# Sequence variants of a 65-residue minibinder against ATP synthase subunit delta from Ignavibacteriota

Target, ATP synthase subunit delta: MANLRIANRYAEALLTAAEELHVLDKVSGDLTVLQRIIRESHEFLLFLKSPVIKKEKKLDVFQATFRSSVQPLTLQFLTLLTEKGREEVLPDVVESFFRLQDELLGIVHVHVKTAAELSQQQAAQIQQRFETYAKKKVRLDQSIDNQLIGGFVARIGDTVFDGSVRQQLELLRKRFTEEAVS

Starting binder design: PSPAERAAARRRVLPRVRRVAREGKRAIRRAAKSGKYSDEQLFQMLMAVLPEILEMLIEFLEEME

The two are predicted to dock like this:
Amino acid sequence: MANLRIANRYAEALLTAAEELHVLDKVSGDLTVLQRIIRESHEFLLFLKSPVIKKEKKLDVFQATFRSSVQPLTLQFLTLLTEKGREEVLPDVVESFFRLQDELLGIVHVHVKTAAELSQQQAAQIQQRFETYAKKKVRLDQSIDNQLIGGFVARIGDTVFDGSVRQQLELLRKRFTEEAVS
Amino acid sequence: PSPAERAAARRRVLPRVRRVAREGKRAIRRAAKSGKYSDEQLFQMLMAVLPEILEMLIEFLEEME
Repeated sequence: MANLRIANRYAEALLTAAEELHVLDKVSGDLTVLQRIIRESHEFLLFLKSPVIKKEKKLDVFQATFRSSVQPLTLQFLTLLTEKGREEVLPDVVESFFRLQDELLGIVHVHVKTAAELSQQQAAQIQQRFETYAKKKVRLDQSIDNQLIGGFVARIGDTVFDGSVRQQLELLRKRFTEEAVS
Repeated sequence: PSPAERAAARRRVLPRVRRVAREGKRAIRRAAKSGKYSDEQLFQMLMAVLPEILEMLIEFLEEME
């Protein structure tokens, strides 16, 4: 999609600039706040997507809202995005930024499908096992798949781990044994 | 292009980015030491440098696509 490609480009530019200017942690914090506002404020989302609010007005709002609370780089990024008429893709830019930041930090995503929601303890043990396997930090992306009768399927990149019913019982037995000891 | 090719290409633009950042930083420091500029004027000087850096990176990334 053209909007996703544009969002990826702007996110990479921001990440690269933030790295080179040694403000990545602070800019990342700014984008965390923006992500929360985008998710929680329908009014802000409508403002971003409005075709009738003039660019100058959108810029005034960004200055008034964010100048004292975000990094200068973050503020100028919002300004540039708006000047280019791309402010409506800001939600996609924020998501892409965090994805690129995870890649920079070497965080591996493990996509786990289960028949039922994992307990916190089960998720932590699965995460630890995949961190040992990958020799990297892991972020679990969990989803429920109603078509699974039992067990889980996990994917790291191109590698699929089929947690068949037999394998799931083996994993559960190990957890029950470990919980009984602790 | 591959992740390695993009990384190599990005390294080619970084010297210009660093030069602009260094020159802007020095100019702002000289302005601040002079005592002739308000905090608002110094902020506006910073805000003029940052778009140049961002635009260089965005234009470079557009060319790589």

Every structure and every outcome described here is computed, not measured, so all statements about binding are predictions.

1. The first variant carries Y37K, and its predicted binding is no different from that of the starting design, which remains the baseline. Residue 37 lies in the loop of the binder that leads into helix 2. Tyr37 has no lasting contact with the target, and neither does Lys37. The change replaces an aromatic ring with a flexible, positively charged chain, but at a position that does not touch the target in the model. A neutral result is therefore unsurprising, although the absence of contact does not prove that the position is unimportant.

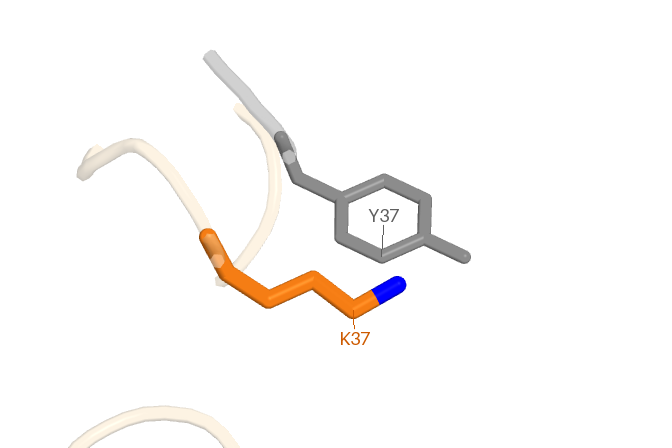
Close-up of Y37K, with the old side chain gray, the new one orange and the target's residues blue; no target residue is close enough to be drawn. Each close-up shows one of several predicted models, with close polar atoms joined by dashes; the text goes by what most predictions agree on, which may be fewer bonds.

2. The second variant combines D39K/L57I/F60M on the starting design, and the result is a large predicted gain. All three changes are carried forward in the new baseline. They sit in helix 2 of the binder, with residue 39 near its start and residues 57 and 60 toward its end. Only residue 57 meets the target: Leu57 packs against the target's Ala13, Thr16 and Ala17, and Ile57 packs against the same residues. Leucine and isoleucine are equally greasy and equal in size, differing only in where the chain branches. Residues 39 and 60 have no steady target contact before or after. The contacts thus do not explain the gain, and because the changes were made together, none of them can be credited with it.

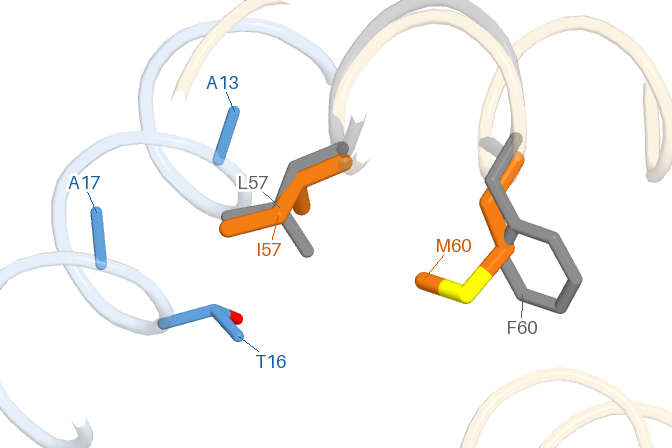
Close-up of L57I and F60M, with the target's Ala13, Thr16 and Ala17.

3. Y37K is made again, now on the baseline that contains Lys39, Ile57 and Met60, and here predicted binding is stronger, by a plain margin. Lys37 is carried forward. As before, neither the tyrosine nor the lysine in this loop has a steady contact with the target, so the interface offers no direct explanation. The same change was neutral on the starting design, which suggests that its effect depends on the surrounding sequence. Which of the changes already present in the baseline matters for this cannot be told.

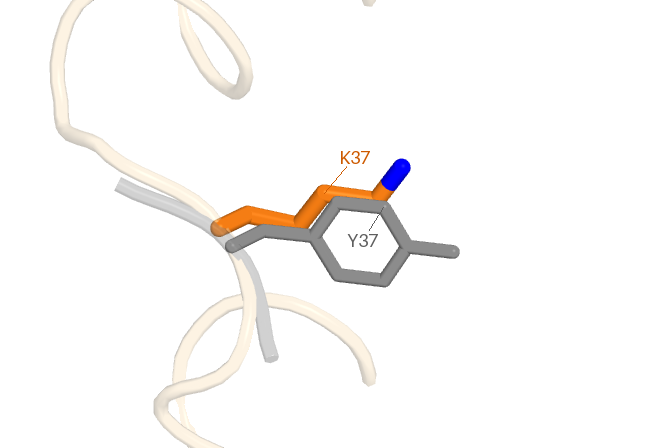
Close-up of Y37K on the newer baseline; no target residue is close enough to be drawn.

4. With F43V, predicted binding is far weaker, and the baseline keeps Phe43. This residue is in the first part of helix 2, where its aromatic ring packs against the target's Arg67 and Pro72. Val43 has no steady contact with the target. The disturbance also spreads to neighboring binder residues: Glu40 loses its salt bridge with the target's Arg67, and Met47 no longer packs against the target's Leu75. Valine is much smaller than phenylalanine, so it probably leaves this edge of the interface poorly filled, and the loss of the neighboring contacts fits a wider loosening there.

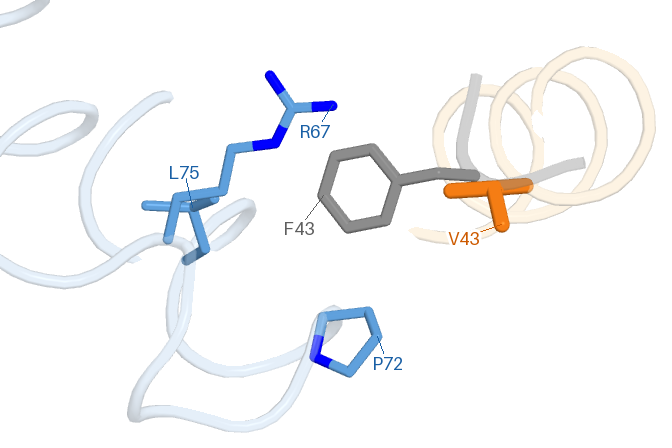
Close-up of F43V, with the target's Arg67, Pro72 and Leu75.

5. The next variant, E40N, shows a predicted loss of moderate size, so Glu40 stays in the baseline. Residue 40 is near the start of helix 2, facing the target's Arg67. Glu40 forms a salt bridge with that arginine, while Asn40 forms a hydrogen bond to it. The partner is therefore the same, but the interaction changes in kind: asparagine is polar and uncharged, and cannot offer the negative charge that glutamate does. The likely reason for the weaker prediction is the loss of this attraction between opposite charges, which the hydrogen bond does not seem to replace fully.

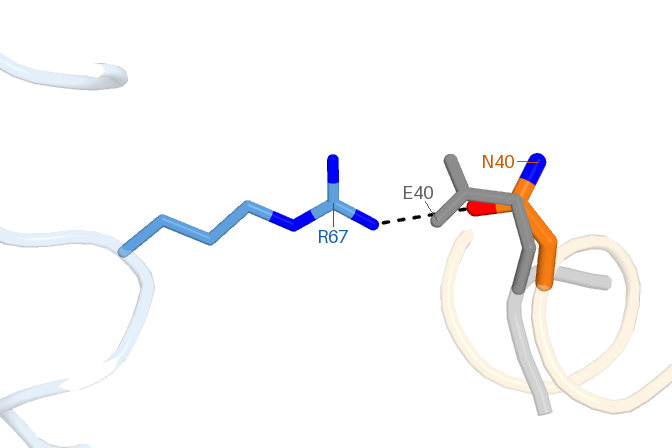
Close-up of E40N, with the target's Arg67.

6. I53L brings a large predicted loss and is not carried forward. Residue 53 is in the middle of helix 2, and both Ile53 and Leu53 pack against the target's Leu21. The clearer differences are elsewhere in the binder. Arg6 gives up its salt bridge with the target's Glu12 and instead pairs with the target's Glu103 and packs against its Leu100; Arg10 gains packing on the target's Thr16; Leu61 stops packing on the target's Ala13, and Glu65 on its Arg5. Isoleucine and leucine match in size and polarity, so the direct contact does not explain the result. The scattered shifts hint that the differently branched side chain may be accommodated only by a change in how the binder sits, but this is a tentative reading.

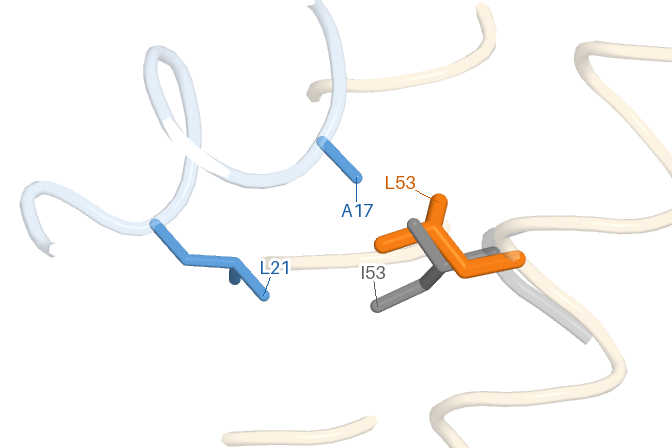
Close-up of I53L, with the target's Ala17 and Leu21.

7. For L54H, predicted binding is much weaker than for the baseline, which retains Leu54. This residue lies in the middle of helix 2, where it packs against the target's Leu73, Phe77 and Leu80, a distinctly greasy surface. The model does not place His54 reliably enough for its new contacts to be described. Histidine is polar, and putting it among hydrophobic target residues probably costs more than it returns. The uncertain placement is consistent with a side chain that finds no comfortable position there.

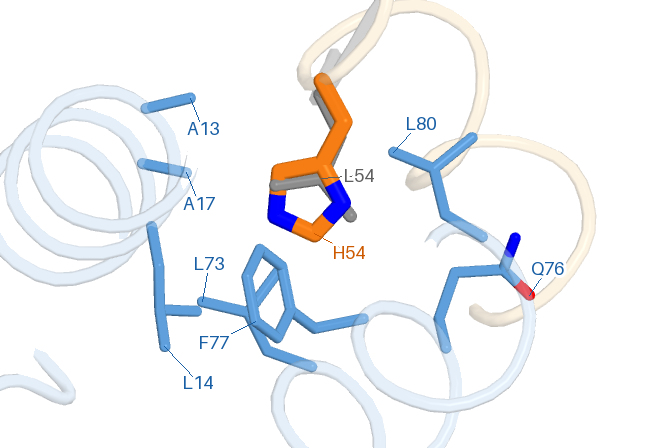
Close-up of L54H, with the target's Ala13, Leu14, Ala17, Leu73, Gln76, Phe77 and Leu80.

8. P51R gives a large predicted gain, and Arg51 becomes part of the baseline. The position is in the middle of helix 2. Pro51 packs against the target's Gln76; Arg51 keeps that packing and adds a salt bridge with the target's Glu83. Elsewhere in the binder, Arg10 gains a hydrogen bond to the target's Thr16, Phe43 packs on its Leu75, and Leu54 packs on its Gln76. The attraction between Arg51 and Glu83 is one possible source of the gain. The removal of proline, a residue that fits poorly inside a helix, is another, and this variant alone cannot separate the two.

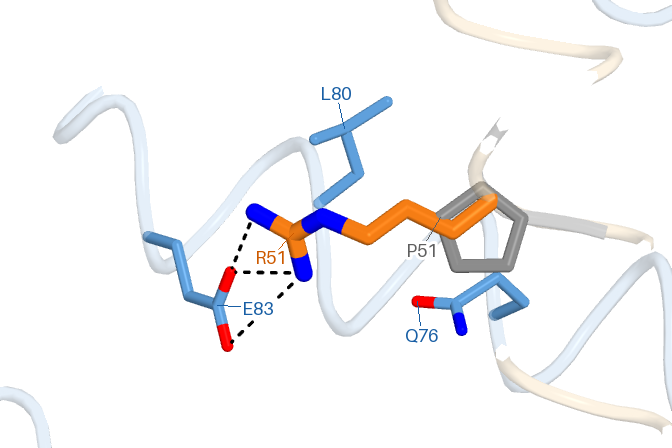
Close-up of P51R, with the target's Gln76, Leu80 and Glu83.

9. M47Q leaves predicted binding essentially unchanged, and the baseline keeps Met47. In helix 2, Met47 packs against the target's Pro72, Leu75 and Gln76, while its backbone forms a hydrogen bond to Gln76. Gln47 keeps the backbone hydrogen bond and the packing on Gln76. Its side chain adds hydrogen bonds to Gln76 and to the backbone of the target's Pro72, but the packing on Pro72 and Leu75 is gone. Glutamine is polar where methionine is greasy, so the new hydrogen bonds plausibly offset the lost hydrophobic contact.

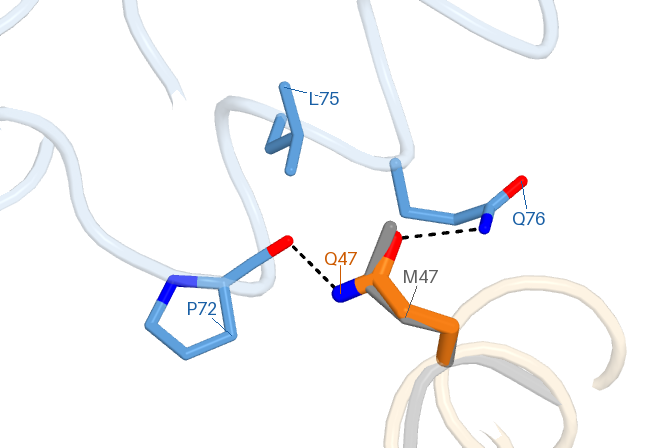
Close-up of M47Q, with the target's Pro72, Leu75 and Gln76.

10. K37A returns to the loop before helix 2, and the prediction does not separate this variant from the baseline, where Lys37 remains. Neither side chain has a steady contact with the target. Alanine is small and uncharged, so the positive charge of Lys37 does not appear to be essential in this context. The earlier gain from Y37K may then owe more to the removal of tyrosine than to the arrival of lysine, though the contacts cannot confirm this.

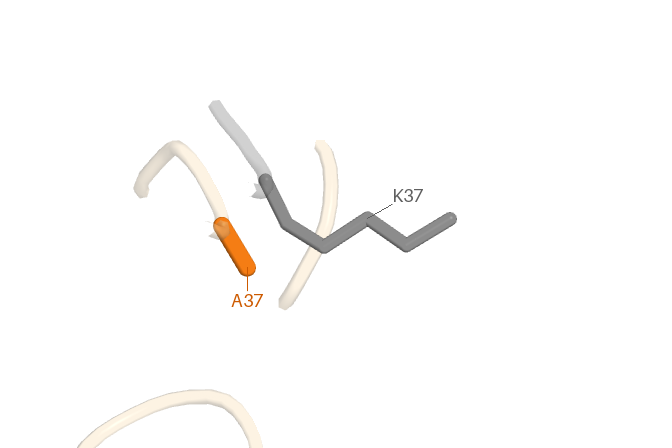
Close-up of K37A; no target residue is close enough to be drawn.

11. F43L is predicted to bind about as well as the baseline, and Phe43 is kept. In the current baseline, Phe43 packs against the target's Arg67 and Leu75. Leu43 only grazes Arg67 and has no listed contact with Leu75. Even so, the outcome is very different from that of F43V. Leucine is smaller than phenylalanine but larger than valine, and unlike with valine, no losses are seen at neighboring binder residues. It seems that a medium-sized greasy side chain suffices here, and that the aromatic ring is not strictly needed.

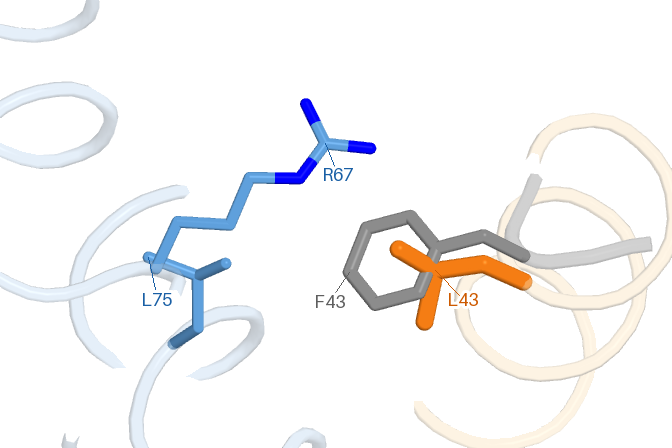
Close-up of F43L, with the target's Arg67 and Leu75.

12. L61E produces no clear shift in predicted binding, and the baseline retains Leu61. Near the end of helix 2, Leu61 packs against the target's Arg9, Glu12 and Ala13. Glu61 still packs on Arg9 and Glu12, but now brings its negative charge close to that of Glu12. Elsewhere, Arg51 of the binder gains packing on the target's Leu80, whereas Phe43 loses Leu75, Ile58 loses Ala13, and Glu62 loses its salt bridge with Arg9. The repulsion from Glu12 may be balanced by the attraction of the positively charged Arg9 beside it.

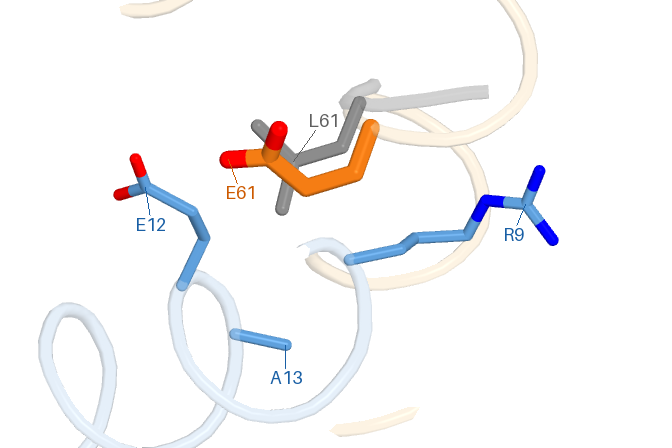
Close-up of L61E, with the target's Arg9, Glu12 and Ala13.

13. R51E reverses the charge at position 51, and predicted binding stays level with the baseline, which keeps Arg51. Both side chains pack against the target's Gln76. Arg51 also has a salt bridge with the target's Glu83, whereas Glu51 places a like charge near it. Met47 of the binder loses its backbone hydrogen bond to Gln76 as well. Since the prediction tolerates all this, the salt bridge is unlikely to be the main source of the gain from P51R. The removal of proline from the helix fits both results better.

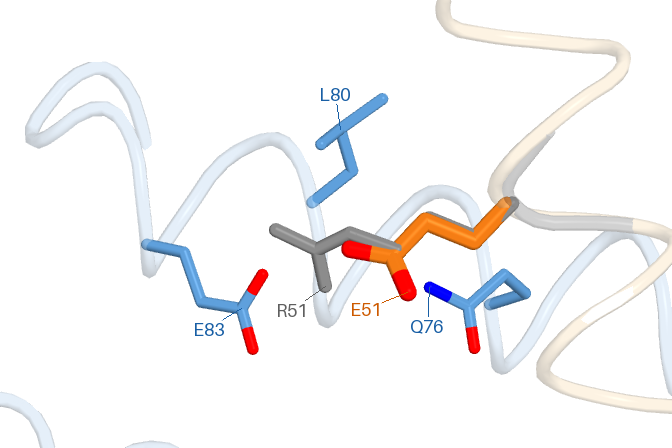
Close-up of R51E, with the target's Gln76, Leu80 and Glu83.

14. R11P/P15A/Q41E, made together, yield predicted binding on a par with the baseline, and none of the changes is carried forward. Residues 11 and 15 are in helix 1 and residue 41 is in helix 2; none has a steady contact with the target before or after. Nearby in helix 1, however, Arg6 loses its salt bridge with the target's Glu12, and Arg10 loses its hydrogen bond to the target's Thr16. These losses carry no visible penalty in the prediction. Opposing effects among the changes could cancel, so the result does not show that each one is harmless alone.

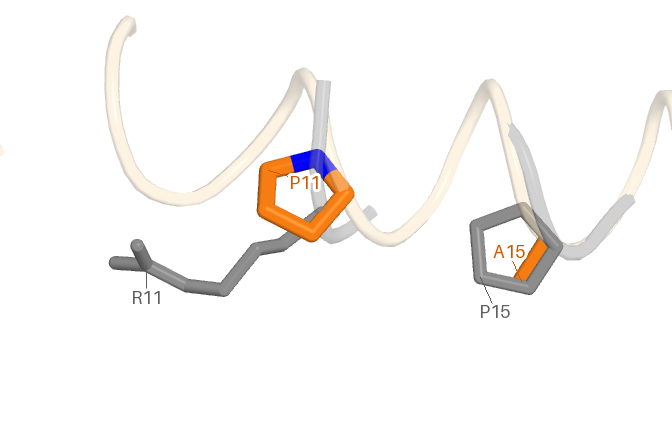
Close-up of R11P and P15A; no target residue is close enough to be drawn.

15. L14H/L54V/L61K shows a large predicted loss, and the baseline is kept. In helix 1, Leu14 packs on the target's Glu20, while His14 hydrogen-bonds to Glu19 and Glu20. In helix 2, Leu54 packs against the target's Leu73, Gln76, Phe77 and Leu80, but Val54 reaches only Leu80. Lys61 retains the packing of Leu61 on Arg9 and Glu12, loses Ala13 and adds a salt bridge with Glu12. Ile58 gains packing on Arg9, while Arg6, Arg10 and Phe43 lose contacts with Glu12, Thr16 and Leu75, respectively. The smaller valine is a plausible contributor, given the greasy contacts it gives up, but the combination does not isolate it.

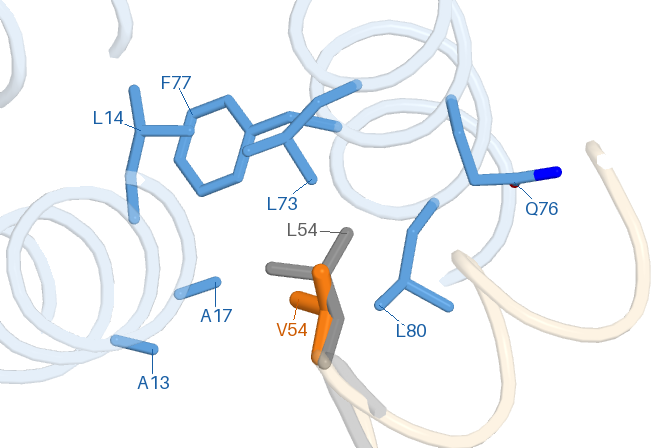
Close-up of L54V, with the target's Ala13, Leu14, Ala17, Leu73, Gln76, Phe77 and Leu80.

16. R10K makes no appreciable difference to predicted binding, so Arg10 remains. In helix 1, Arg10 forms a hydrogen bond to the target's Thr16. Lys10 gives this up, and instead packs on the target's Glu12 and forms a salt bridge with it. Both side chains are long and positively charged, which probably explains why one can stand in for the other beside this acidic part of the target.

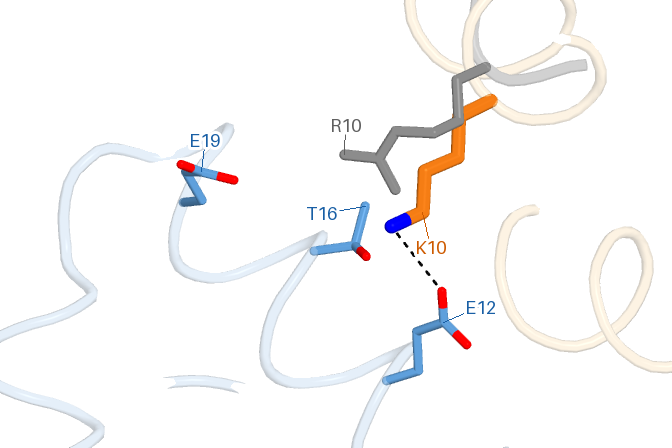
Close-up of R10K, with the target's Glu12, Thr16 and Glu19.

The best design overall is the baseline that carries Y37K/D39K/P51R/L57I/F60M relative to the starting design, and its predicted binding is far stronger than that of the start.

Best binder design: PSPAERAAARRRVLPRVRRVAREGKRAIRRAAKSGKKSKEQLFQMLMAVLREILEMIIEMLEEME

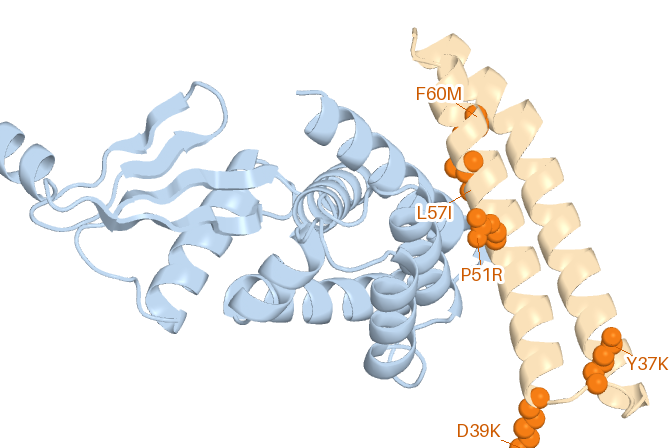
The whole final complex, with the target pale blue, the binder pale orange and the side chains that differ from the start shown as orange spheres.

Taken together, the predictions favor a binder whose helix 2 presents a greasy face to the target, framed by charges that complement the target's own. Position 54 matters most clearly: it faces the target's Leu73, Phe77 and Leu80 and favors leucine. Histidine is strongly disfavored there, and valine is suspect, though it was tried only alongside other changes. Position 53, against the target's Leu21, favors isoleucine over leucine for reasons the contacts leave open. Position 43 accepts phenylalanine or leucine but not the smaller valine.

Among the charged positions, 40 favors glutamate opposite the target's Arg67, and a neutral asparagine is a weaker substitute. Position 10 accepts either arginine or lysine near the target's Glu12 and Thr16. At position 51 the predictions favor avoiding proline, while arginine and glutamate do equally well despite the nearby Glu83. Positions 47 and 61 are tolerant: methionine or glutamine serves at the first, leucine or glutamate at the second. In the loop, lysine and alanine are equivalent at position 37, and the advantage of lysine over tyrosine appears only in the later baseline. The gain from D39K/L57I/F60M belongs to the set, not to any one member.

Other contacts, such as Leu46 and Leu50 of the binder on the target's Pro72, or Glu62 and Glu65 with its Arg9, are part of the modelled interface but were never varied directly, so their importance remains an expectation.